Side-chain recognition between a minibinder and an alkylhydroperoxidase

A protein surface that mixes charged and nonpolar groups poses a chemical problem: a partner must cover the nonpolar parts while compensating the polar ones for the water they lose. The largely helical site considered here, on an alkylhydroperoxidase from Pseudomonadota, presented such a surface to a 66-residue minibinder. All structures and binding effects described are computed predictions, not experimental findings.

Target sequence: MTSEKPVIHEKNDPKLMGYLGQVHVMMAERGLEHSLSALIELRASQINQCAYCVDMHISDARKAGVSQDKLDKVIVWRHVDIFSAPERAALAWTEALTALDRQTDYAKLRSELRKHFSDREITLITTDIGMINLWNRIQISKH

Starting binder sequence: SEELKKEVEELRKRLEALAKKNGYAARWHIRLFDIAVKEHKAYPEEDSDEELIEALRTFVETLAKN

Modelled complex:
Amino acid sequence: MTSEKPVIHEKNDPKLMGYLGQVHVMMAERGLEHSLSALIELRASQINQCAYCVDMHISDARKAGVSQDKLDKVIVWRHVDIFSAPERAALAWTEALTALDRQTDYAKLRSELRKHFSDREITLITTDIGMINLWNRIQISKH
Amino acid sequence: SEELKKEVEELRKRLEALAKKNGYAARWHIRLFDIAVKEHKAYPEEDSDEELIEALRTFVETLAKN
Repeated sequence: MTSEKPVIHEKNDPKLMGYLGQVHVMMAERGLEHSLSALIELRASQINQCAYCVDMHISDARKAGVSQDKLDKVIVWRHVDIFSAPERAALAWTEALTALDRQTDYAKLRSELRKHFSDREITLITTDIGMINLWNRIQISKH
Repeated sequence: SEELKKEVEELRKRLEALAKKNGYAARWHIRLFDIAVKEHKAYPEEDSDEELIEALRTFVETLAKN
């Protein structure tokens, strides 16, 4: 380690970090499905290129019951047929809300989500995507 | 130190017991715990043993309130 030492956020404000963790507990209590959350979190972490996050989410997704086949292929989810229509809608939403391309048609993507999820579930999915992007940034700030 | 290792192990056991009750949702508190321990090992002069223990205790206590 010859680079500038990172700020250790977890030590500096553990209560703040713990409350961010509690957001996930609340989302799970409100019905965010664990295997869907694991796919969302892994895909966002791949796009953001957070290596530690990718390792962590793969480990946790196995504990959540996500098949190894899905874990191996989520990075190319568009080009394989093992993901269900709801999973594909959520993955598209994840990519759109992570990349934030100005040309993205969010209304069209939201219409696809509504075929499979209630508005309440879409709030949970959207919030989870936001939260993992937050965690990716916290971890990447240590690079 | 052996005292630090013992305290970390005790707090880890409490966290694992809470995680059994809270299922997959507890993964974030476990992640925070493990990150803090790893960072303390990597940068031992950046925080004291006491600061580490307080952070770890906070993660356990935050999950316990759920």

Each variant made one substitution in the binder and was compared with the best design so far, on which it was built.

1. W28Y changed a tryptophan in the binder's second helix that hydrogen-bonded to target H24 and lay against H57, I132 and W135. Predicted binding was stronger, and the substitution was kept. Tyrosine stayed against target H24 and W135, gave up the other contacts and formed a hydrogen bond to E41. A smaller ring tipped with a hydroxyl probably suited this partly polar pocket.

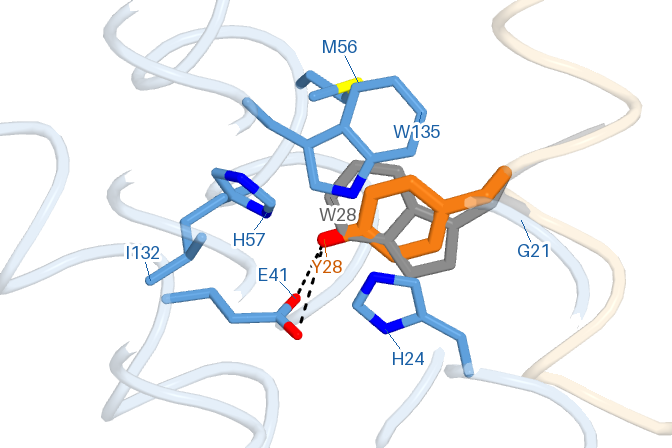
W28Y, with the old side chain in gray, the new one in orange and target residues, including H24, E41 and W135, in blue. Only one of the repeated predictions is pictured each time, with dashes for its possible hydrogen bonds; the text follows the consensus of the predictions, so the two can differ.

2. Y28E replaced that tyrosine, which touched target H24, E41 and W135, with glutamate. The calculation strongly disfavored this variant. The binder could not be placed reliably on the target, so no new contacts could be assigned. Removing the ring shared by tryptophan and tyrosine, while bringing a negative charge toward target E41, was a plausible cause.

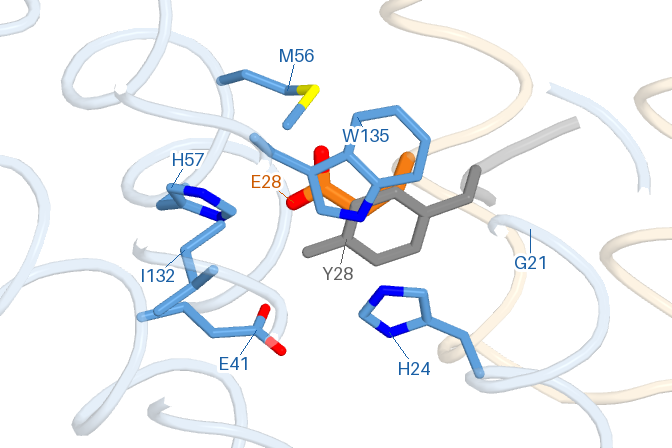
Y28E, shown with target H24, E41, H57 and W135.

3. L32I exchanged a second-helix leucine, which rested against target M17 and W135, for its isomer. The variant was a poorer predicted binder. Isoleucine retained those neighbors and also reached target E10, but hydrogen bonds from binder T62 to target Q22 and from binder K65 to target Y19 disappeared. Branching closer to the backbone may have shifted how the helices sat on the target.

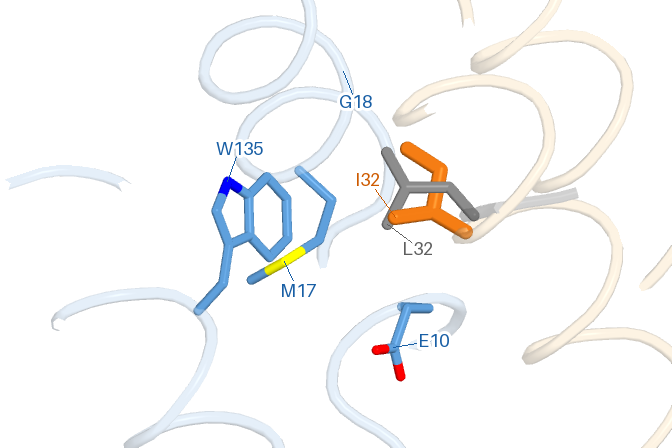
L32I, shown with target E10, M17, G18 and W135.

4. L63R altered a third-helix leucine that only grazed target Q22 and V25. The substitution was expected to reduce affinity. Arginine made equally little contact, and the backbone hydrogen bond between binder T62 and target Q22 was lost. The contacts explained little beyond this, although leucine may have helped support the binder's own fold.

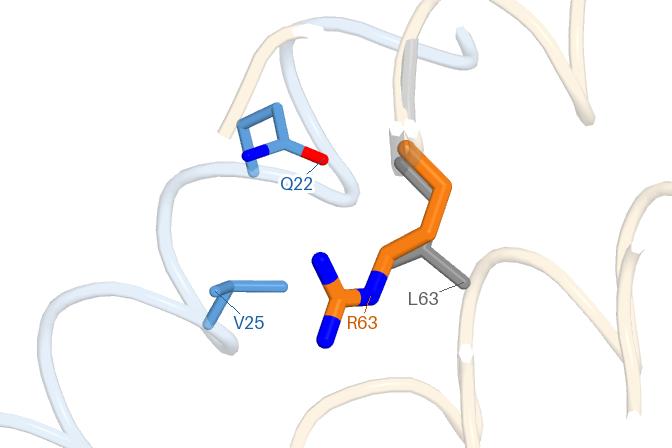
L63R, shown with target Q22 and V25.

5. A25G removed a second-helix methyl group that leaned on target V25. The calculation favored the change, which was carried forward with W28Y. Glycine only skimmed target G21, H24, V25 and A28, while binder N22 came into contact with target V25. Glycine usually destabilizes a helix, but here the absence of a side chain may have allowed a closer approach.

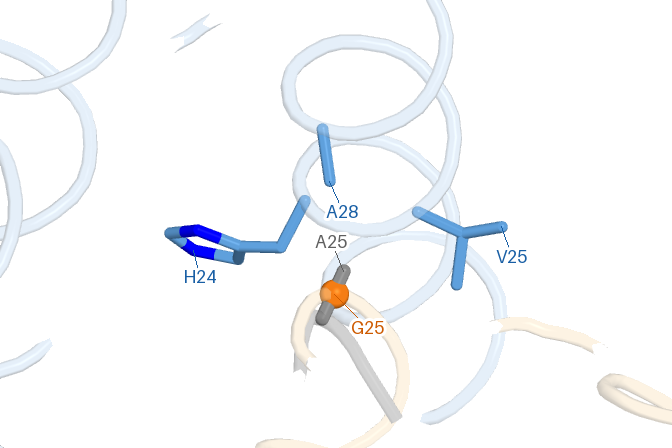
A25G, shown with target H24, V25 and A28.

6. H29N replaced a second-helix histidine that lay against target G21 and Q22 and hydrogen-bonded to Q22 and the backbone of G18. Predicted binding was weaker. Asparagine preserved the contact with target G21 and the bond to Q22, but not the bond to G18. Its shorter reach was a likely cause, and a new hydrogen bond between binder Y28 and target H57 apparently did not compensate.

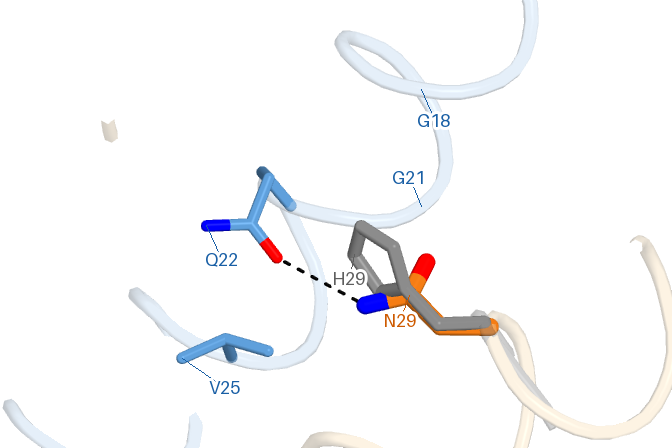
H29N, shown with target G18, G21, Q22 and V25.

7. R27N changed a second-helix arginine that hydrogen-bonded to target S37 and formed salt bridges with E41 and D60. This substitution was expected to hurt binding. Asparagine was left with only a hydrogen bond to target D60. A short, neutral amide presumably could neither span this acidic patch nor balance its charge.

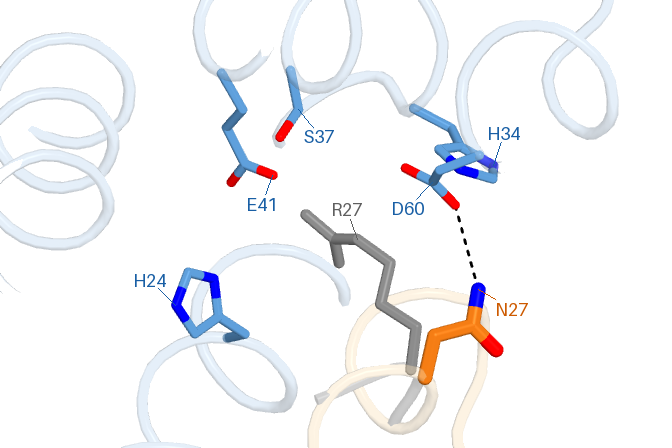
R27N, shown with target S37, E41 and D60.

8. D47F put phenylalanine in place of a binder loop aspartate that touched target K11. Predicted binding was much stronger, and the best design so far became W28Y+A25G+D47F. The ring lay against target I8 and K11, and binder E51 also came into contact with that lysine. Although lysine ends in a positive charge, its stem is hydrocarbon; together with the isoleucine, it probably offered a nonpolar surface that a ring covered better than a carboxylate.

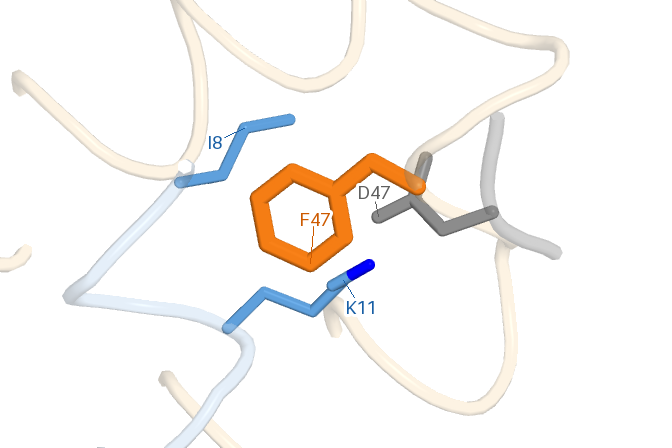
D47F, shown with target I8 and K11.

9. F59R replaced a third-helix phenylalanine that covered target E10 and P14. The result was a poorer predicted binder. Arginine formed a salt bridge with target E10 and a hydrogen bond to the backbone of P14. However, binder H29 lost its bond to target G18, and a backbone hydrogen bond that by then joined binder G25 to target V25 also disappeared. The new polar contacts seemingly did not repay these losses and that of the ring.

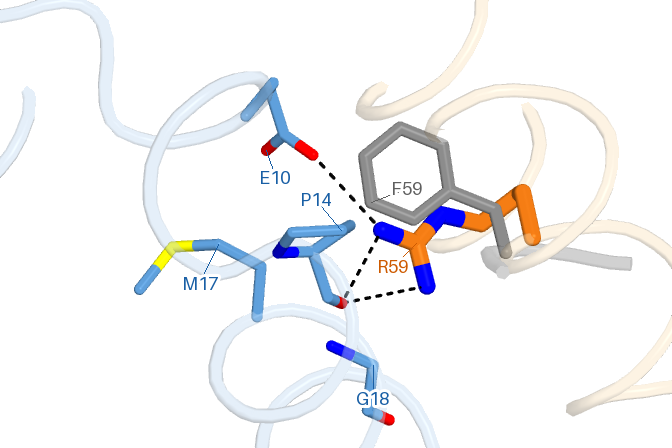
F59R, shown with target E10, P14, M17 and G18.

10. L32P introduced proline at the second-helix leucine that contacted target M17 and W135. It was expected to reduce affinity greatly. Proline lost these contacts and merely brushed target E10, and binder G25 lost its backbone bond to target V25. Lacking an amide hydrogen, proline probably distorted the helix as well as leaving the nonpolar patch uncovered.

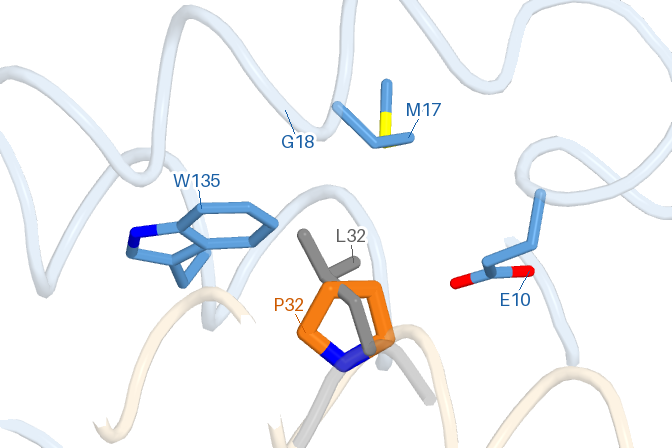
L32P, shown with target E10, M17, G18 and W135.

11. E51P changed a glutamate early in the third helix that rested against target K11. The variant was disfavored by the calculation. Proline scarcely reached the lysine, and farther away binder Y24 shifted from target A28 and L32 toward D60 and A64, while binder G25 lost its backbone bond. These changes suggested that the binder had settled differently across the site.

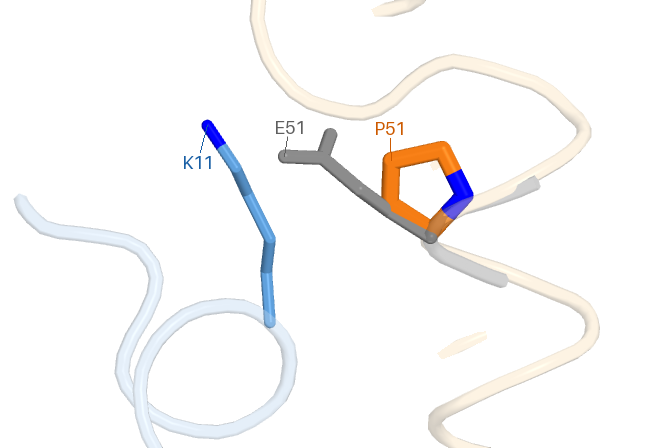
E51P, shown with target K11.

12. A55F replaced a third-helix alanine that sat against target P14. Predicted binding was much weaker. The new ring contacted target E10 and P14, while binder F59 left those residues for target M17 and G18, and binder T58 lost touch with target K15. The added bulk appeared to displace a neighbor that already occupied this surface well.

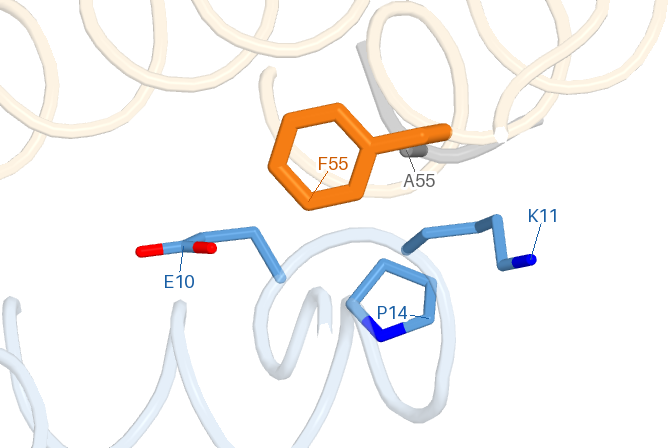
A55F, shown with target E10, K11 and P14.

13. H29Y exchanged the histidine that touched target G21 and Q22, and bonded to the G18 backbone, for tyrosine. The calculation disfavored the substitution. Tyrosine lay against target Q22 and V25 instead, and binder Y28 lost its close packing with target E41. Like asparagine, tyrosine forfeited the G18 bond and disturbed the contacts of binder Y24, suggesting that histidine's particular size and bonding geometry mattered.

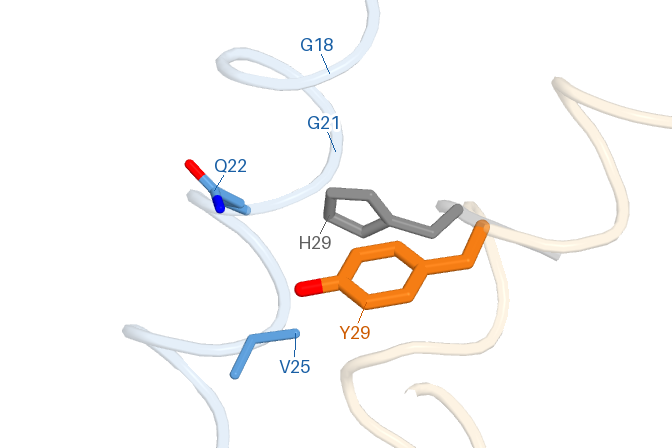
H29Y, shown with target G18, G21, Q22 and V25.

14. Y24T altered a second-helix tyrosine that contacted target A28 and H34 and hydrogen-bonded to the backbone of target L32. The change was expected to reduce affinity. Of these partners, threonine retained only H34, probably because it was too short to reach the rest with either its carbons or its hydroxyl.

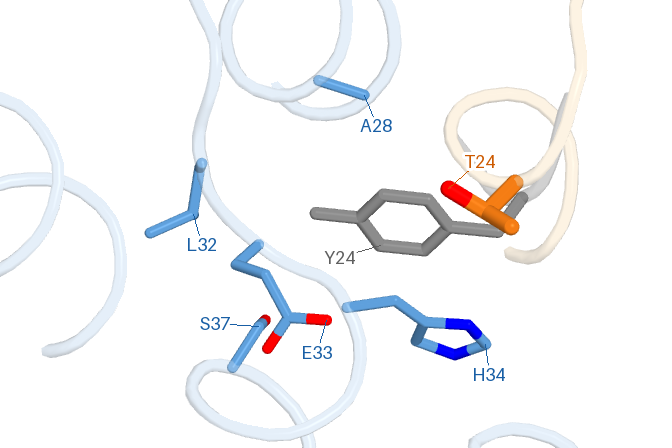
Y24T, shown with target A28, L32 and H34.

15. R31H replaced a second-helix arginine that lay along target M56 and formed a salt bridge with D60. Predicted binding was essentially unchanged, and arginine was retained. Histidine still touched target M56 and made a hydrogen bond to D60, which suggested that a polar partner could serve here about as well as a full charge.

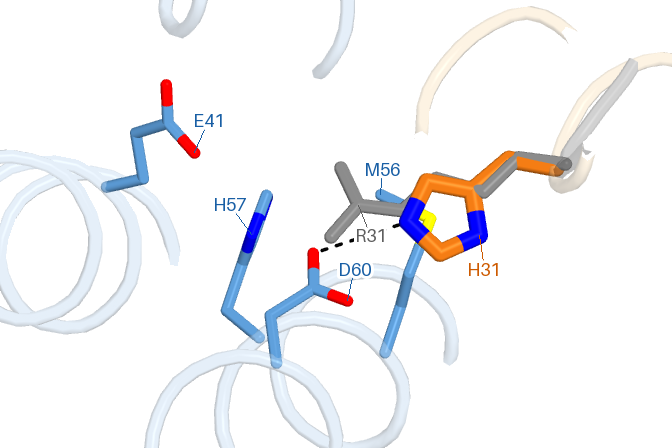
R31H, shown with target E41, M56, H57 and D60.

16. E46D shortened a binder loop glutamate that met target K5 in a salt bridge and made a backbone hydrogen bond with K11. The calculation showed no clear preference, so glutamate stayed. Aspartate reproduced these interactions, implying that the loop and the flexible lysine could absorb the difference in length.

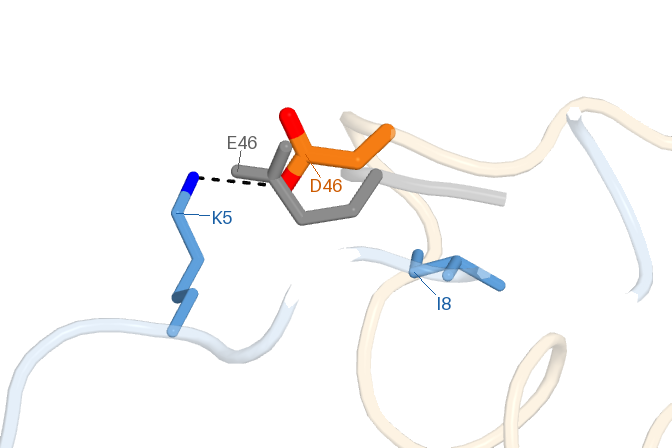
E46D, shown with target K5 and I8.

The best design overall was W28Y+A25G+D47F, a much better predicted binder than the starting design, with a confidently modelled interface.

Final binder sequence: SEELKKEVEELRKRLEALAKKNGYGARYHIRLFDIAVKEHKAYPEEFSDEELIEALRTFVETLAKN

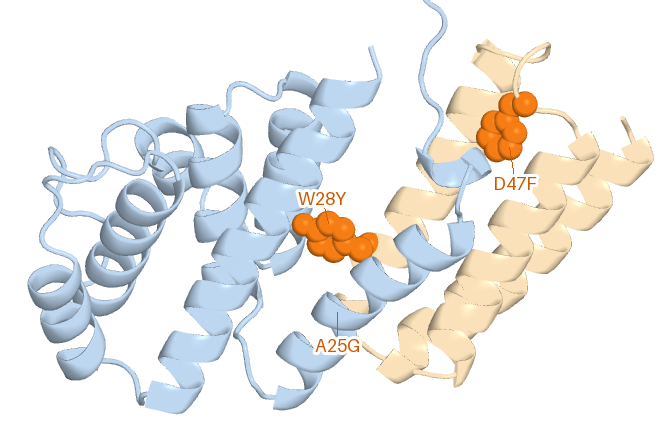
The whole final complex, with the target in pale blue, the binder in pale orange and the substitutions W28Y+A25G+D47F as orange spheres.

Against this target, the predictions favored a second helix that combined nonpolar contact with well-placed polar groups. Binder position 28 called for an aromatic ring, preferably tyrosine, against target H24 and W135 and within bonding reach of E41. Around it, the preferred binder residues were Y24 reaching the target L32 backbone, G25 close to target V25, R27 spanning target E41 and D60, H29 bonding to the target G18 backbone, and L32 covering target M17 and W135.

Beyond that helix, the largest predicted gain came from phenylalanine at binder position 47, against target I8 and K11. Target P14 was best served by a small residue at binder position 55 beside an aromatic one at 59, while binder positions 31 and 46 tolerated substitutions that kept their polar partners. The predictions argued against proline at binder positions 32 and 51, isoleucine at 32, an acid at 28, bulk at 55, arginine at 59 or 63, and replacements that broke the hydrogen bonds of positions 24, 27 and 29.